A tyrosine sits midway along a strand of the target, a bacterial GIY-YIG nuclease family protein. That strand and the nearby helices offer an antibody Fv a mix of greasy and charged side chains.

Target sequence: MYYVYAISSLGHNYIYVGLTQDIEKRIKRHNDGRERTTKFYRPFELIYSEVCNTRMEARTREKYWKSGIGKEKLRKIRDSLK

Starting design: VH: QVQLQESGPGLVKPSETLSLTCTVSGFSIDDLAVHWVRQAPGKGLEWLGVIEFDGRTNYNTPFTSRLTISVDTSKNQFSLKLSSVTAADTAVYYCARGIPDYALHWGQGTLVTVSS VL: EIVLTQSPDFQSVTPKEKVTITCRASQSVSFFLHWYQQKPDQSPKLLIKHGYKLFSGIPSRFSGSGSGTDFTLTINSLEAEDAATYYCQQHVNFQGTFGQGTKLEIK

Every structure and every verdict on binding here comes from computation, with no experiment behind it. Numbering runs sequentially along each chain. Antibody residues are marked heavy or light, and all others belong to the target.

At the start, heavy Glu52, Ile99 and Pro100 meet that tyrosine, Tyr48, while the light chain covers a patch around Ile23 and Leu46.

## Round 1: Heavy 34

What happens if we swap heavy Val34 to Gly? The design is predicted to bind far worse. This CDR-H1 valine has no steady contact with the target, yet the variant cannot be placed reliably. Contacts do not explain this, though the valine may support the antibody's own fold.

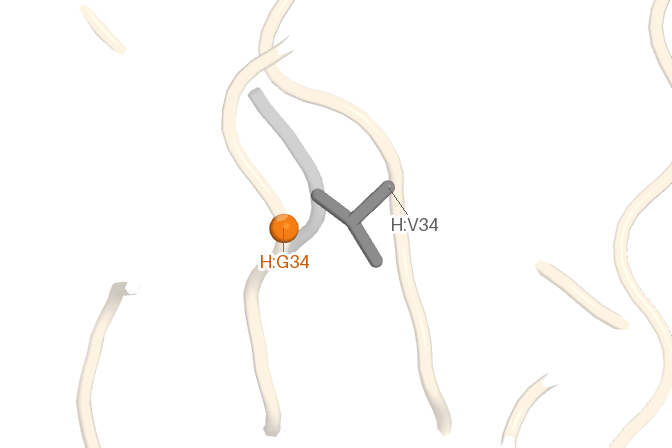
Heavy Val34 to Gly, with the old side chain gray and the new one orange; target residues, blue in other close-ups, are too distant to appear. The close-ups each come from a single predicted structure, whose polar contacts are dashed; the description keeps to bonds found in a majority of the models.

## Round 2: Heavy 104, light 31

How about heavy Leu104 to Thr with light Phe31 to Tyr? The modelled interface deteriorates sharply. In the current lead, the leucine rests on Leu81 and the phenylalanine covers Ile23, Glu24, Ile27 and Leu46. The variant has no dependable pose. Both swaps add hydroxyls at largely greasy contacts, so either could be responsible.

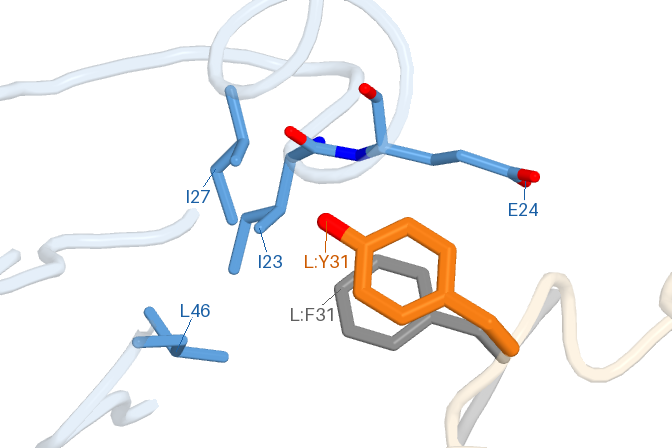
Light Phe31 to Tyr, laid onto the earlier pose beside target Ile23, Glu24, Ile27 and Leu46.

## Round 3: Heavy 31, light 92

What do you expect from heavy Asp31 to Val plus light Val92 to Pro? The pair is predicted to strengthen binding and becomes the current lead. The aspartate's salt bridges with Lys73 and Lys76 give way to valine packing against both lysines and Ile77. Remember that a lysine has a greasy stem beneath its charge. Light Val92 only grazes Tyr3 and Val51, and the proline makes no lasting contact.

The pose shifts, letting heavy Asp30 pair with Lys76 and heavy Phe27 meet Ser80. Neither swap can take the credit alone.

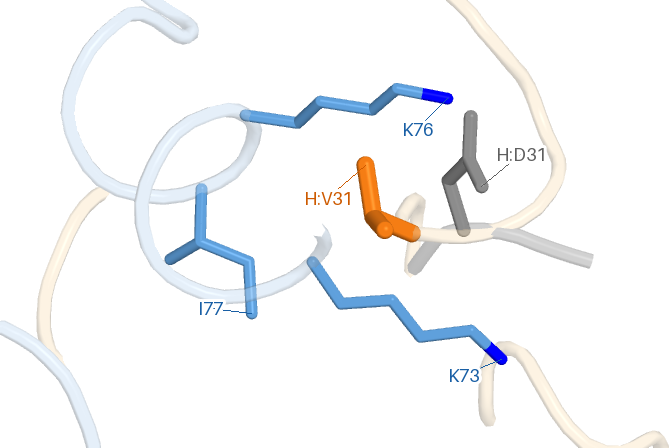
Heavy Asp31 to Val, with target Lys73, Lys76 and Ile77.

## Round 4: Heavy 99 and 101

Within CDR-H3, what comes of heavy Ile99 to Val and heavy Asp101 to Leu? This variant scores far below the current lead. Valine keeps the isoleucine's contact with Leu81. The aspartate, however, lies along Leu46, Ile47 and Tyr48 and hydrogen-bonds to the backbone and side chain of Ser49, while leucine retains only Leu46. Losing those bonds is a plausible cause, although the swaps are not separated.

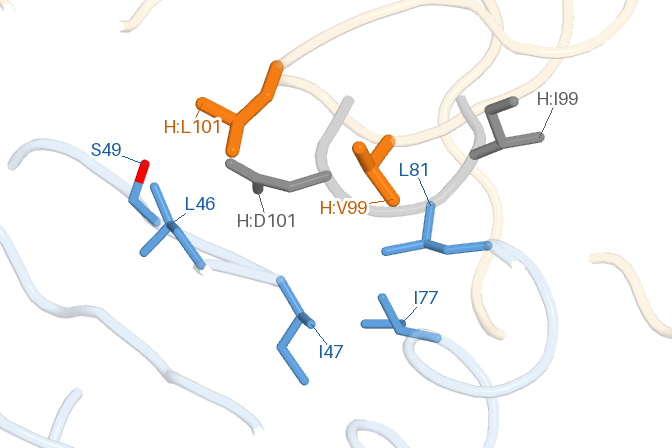
Heavy Asp101 to Leu and Ile99 to Val in the new pose, near target Leu46, Ile47, Ser49, Ile77 and Leu81.

## Round 5: Heavy 97, light 32

Where do heavy Arg97 to Glu and light Phe32 to Tyr take us? The modelled interaction gets weaker. Arginine donates a hydrogen bond to the Ser80 backbone, whereas glutamate finds no steady partner. The phenylalanine touches Tyr3, Ile23 and Ser49, but tyrosine keeps only Ile23 as the pose moves. Either loss may matter.

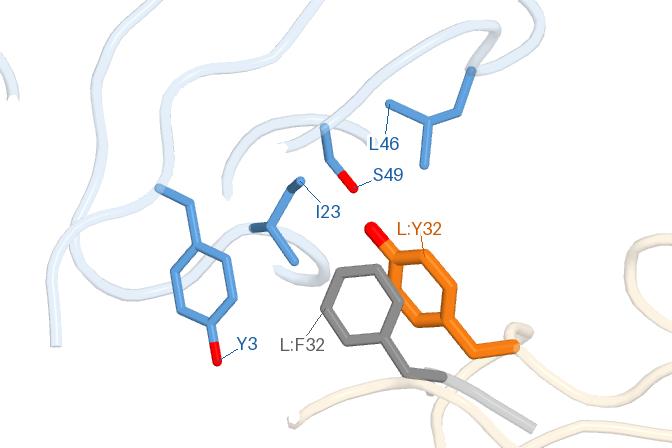
Light Phe32 to Tyr, with target Tyr3, Ile23, Leu46 and Ser49.

## Round 6: Heavy 53

What does heavy Phe53 to Leu do in CDR-H2? It is predicted to weaken binding. The ring lies against Tyr48 and Trp65, and leucine holds neither. The antibody shifts, also losing the salt bridge from heavy Asp30 to Lys76. Greasiness alone seems insufficient here without the ring's reach and flat face.

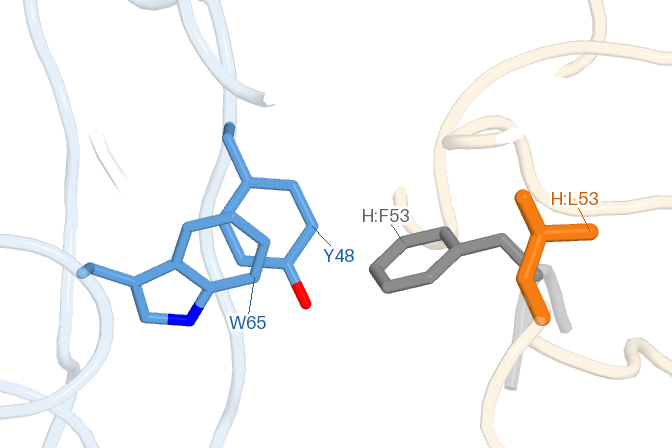
Heavy Phe53 to Leu, with target Tyr48 and Trp65.

## Round 7: Heavy 30 and 99

What if we add two rings, heavy Asp30 to Trp and heavy Ile99 to Tyr? The result is predicted to bind much worse. The original residues supply a salt bridge to Lys76 and packing against Leu81, respectively. No trustworthy pose emerges for the variant, so lost charge pairing and crowding remain guesses.

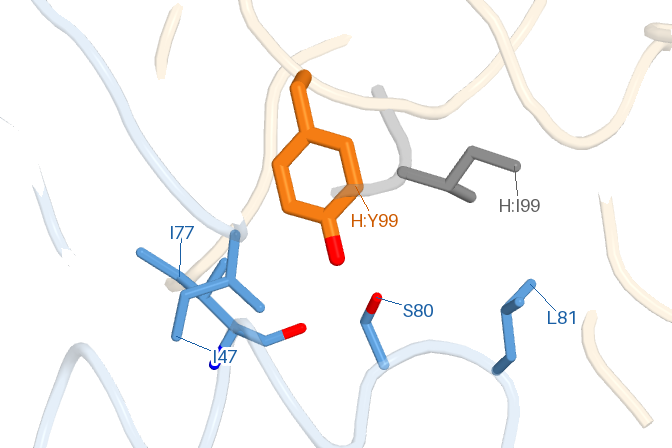
Heavy Ile99 to Tyr, laid onto the earlier pose near target Ile47, Ile77, Ser80 and Leu81.

## Round 8: Heavy 102, light 50

How does heavy Tyr102 to Trp fare alongside light His50 to Ala? The modelled interface deteriorates greatly. The tyrosine leans on Tyr48, while tryptophan meets Tyr3, Ser49 and Glu50 in a shifted pose. Alanine gives up the histidine's contact with Leu46, and CDR-H3 loses contacts with Ile77, Ser80 and Leu81. One side chain can gain neighbours while the whole interface suffers.

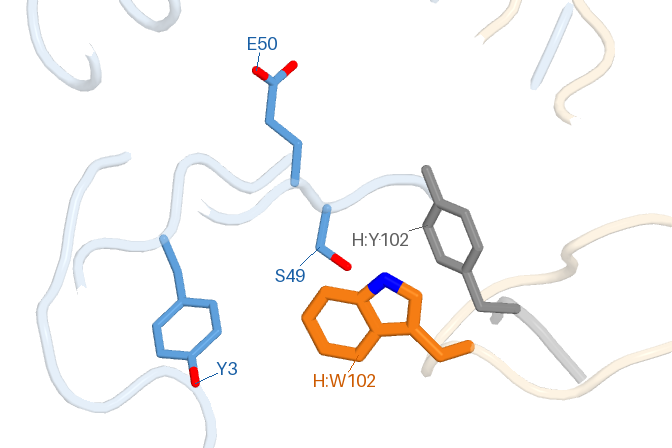
Heavy Tyr102 to Trp in the new pose, with target Tyr3, Ser49 and Glu50.

## Round 9: Heavy 100

And heavy Pro100 to Met? It scores far below the current lead. Proline nestles against Ile47 and Ile77, but methionine merely brushes Ser49. The pose changes, and neighbouring heavy Asp101 comes off Leu46 and Tyr48. Proline's rigid ring probably shapes the loop as well as filling space.

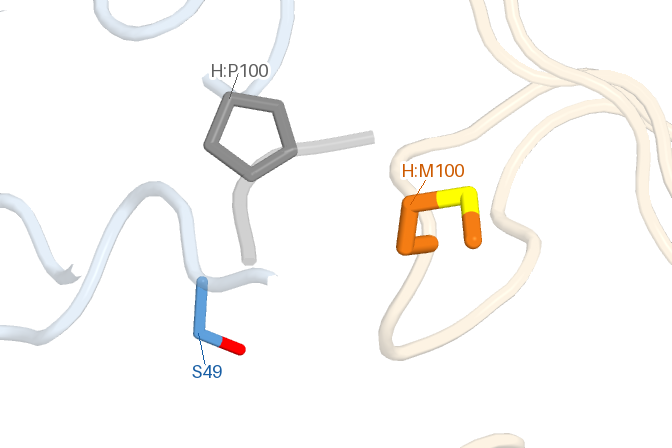
Heavy Pro100 to Met in the new pose, beside target Ser49.

## Round 10: Light 32

What would you guess for light Phe32 to Met? This design is predicted to bind better, and it takes over as the current lead. Of the ring's partners, Tyr3, Ile23 and Ser49, methionine keeps only Tyr3. The gains lie nearby: light Phe31 reaches Ile23, light His91 hydrogen-bonds to Ser49, and light Asn93 bonds to that serine's backbone. A slim, flexible side chain may leave these neighbours room that phenylalanine or tyrosine does not.

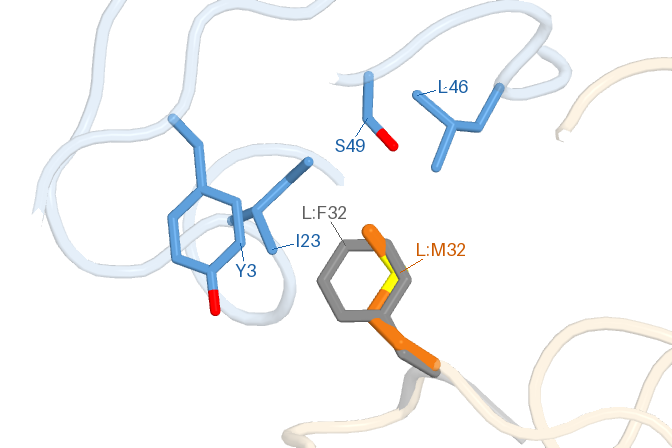
Light Phe32 to Met, with target Tyr3, Ile23, Leu46 and Ser49.

## Round 11: Heavy 101

What follows from heavy Asp101 to Pro? The modelled interaction gets much weaker. Like leucine earlier, proline holds only Leu46, giving up Ile47, Tyr48 and both hydrogen bonds to Ser49. This time the swap stands alone, supporting the idea that the target's strand needs a polar partner here.

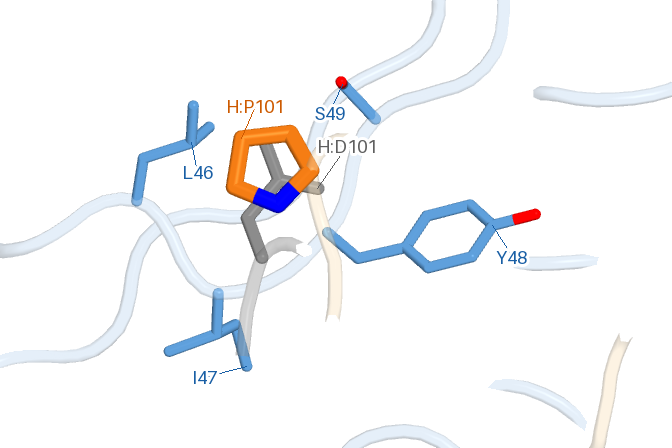
Heavy Asp101 to Pro, with target Leu46, Ile47, Tyr48 and Ser49.

## Round 12: Heavy 99, light 31

How does the design respond to heavy Ile99 to Thr with light Phe31 to Ile? It is predicted to bind worse. Threonine still touches Leu81, but the new light-chain isoleucine reaches only Glu24, leaving Ile23, Ile27 and Leu46. Heavy Pro100 also moves from Ile47 and Ile77 to Tyr48. This round cannot apportion the blame between the swaps.

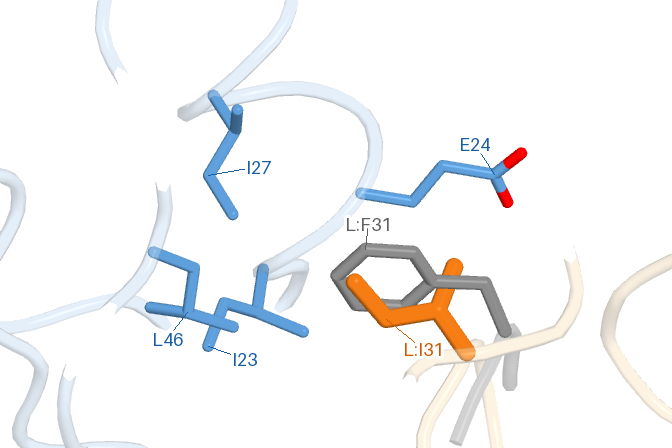
Light Phe31 to Ile, with target Ile23, Glu24, Ile27 and Leu46.

## Round 13: Heavy 30 and 53

What about heavy Asp30 to Asn and heavy Phe53 to Val? Together they are predicted to weaken binding greatly. Neutral asparagine loses the salt bridge to Lys76. The phenylalanine, now against Trp65 and Ile77, yields to a valine that just skims Lys73. That echoes leucine at the same position, though the missing charge may contribute too.

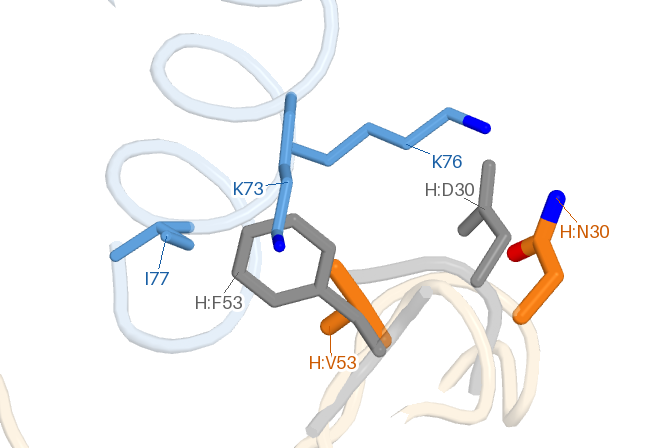
Heavy Phe53 to Val and Asp30 to Asn in the new pose, with target Lys73, Lys76 and Ile77.

## Round 14: Light 55

In CDR-L2, what is the effect of light Phe55 to Gln? The modelled interface deteriorates. The ring presses against Leu81, whereas glutamine makes only glancing contact with Leu81 and Lys82. The pose slides, taking heavy Pro100 off Ile47 and Ile77. A polar amide is presumably a poorer cover for leucine.

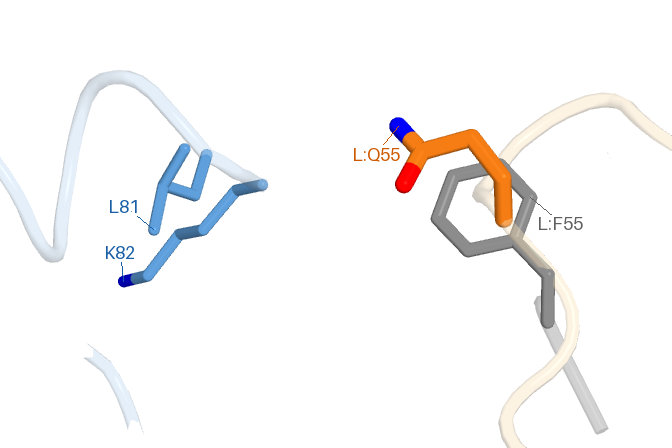
Light Phe55 to Gln, with target Leu81 and Lys82.

## Round 15: Heavy 99

What does heavy Ile99 to Thr do by itself? It scores far below the current lead. Contact with Leu81 survives, but heavy Pro100 again trades Ile47 and Ile77 for Tyr48, and heavy Asp101 leaves Leu46. A similar rearrangement accompanies valine in round 4, suggesting that isoleucine's size helps seat the loop. Threonine alone costs more than the pair in round 12, so that round is no evidence against isoleucine at light 31.

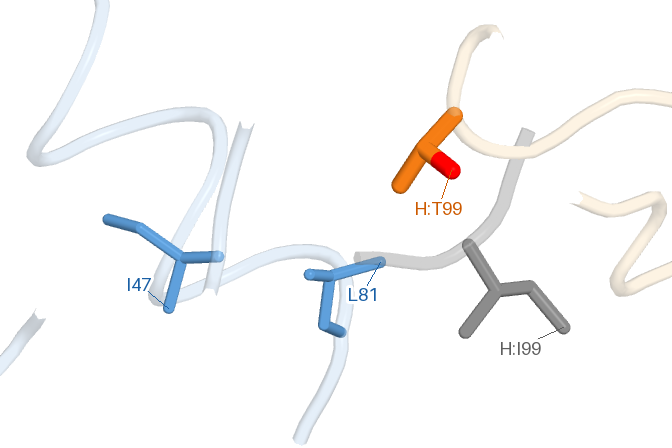
Heavy Ile99 to Thr in the new pose, with target Ile47 and Leu81.

## What the target wants

The best design is the one from round 10, carrying heavy Asp31 to Val, light Val92 to Pro and light Phe32 to Met. It is predicted to bind far better than the start, with moderate confidence in its modelled interface.

Final design: VH: QVQLQESGPGLVKPSETLSLTCTVSGFSIDVLAVHWVRQAPGKGLEWLGVIEFDGRTNYNTPFTSRLTISVDTSKNQFSLKLSSVTAADTAVYYCARGIPDYALHWGQGTLVTVSS VL: EIVLTQSPDFQSVTPKEKVTITCRASQSVSFMLHWYQQKPDQSPKLLIKHGYKLFSGIPSRFSGSGSGTDFTLTINSLEAEDAATYYCQQHPNFQGTFGQGTKLEIK

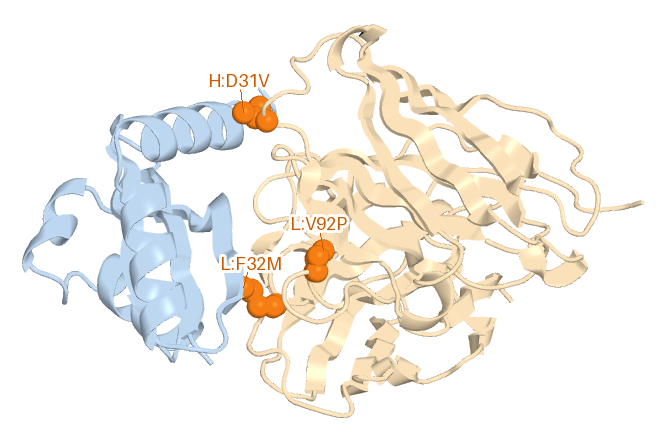
The final complex, with the target pale blue, the antibody pale orange and side chains changed from the start as orange spheres.

Above all, the predictions favor a closely fitted CDR-H3: isoleucine at heavy 99 against Leu81, rigid proline at heavy 100 against Ile47 and Ile77, and aspartate at heavy 101 hydrogen-bonding to Ser49. A single swap at each carries a large predicted cost.

Around that core, they favor aromatic rings at heavy 53, facing Trp65, and light 55, facing Leu81, but flexible methionine at light 32 beside Tyr3. Paired swaps give softer support for valine at heavy 31 with proline at light 92, an acid at heavy 30 for Lys76, arginine at heavy 97 for Ser80, and tyrosine at heavy 102 with histidine at light 50. Phenylalanine at light 31 covers the Ile23 patch, though its contribution is never isolated.

The predictions disfavor shrinking the rings at heavy 53 and light 55, removing the hydrogen bonds to Ser49, unseating CDR-H3, and placing glycine at heavy 34, even though that position has no steady contact with the target.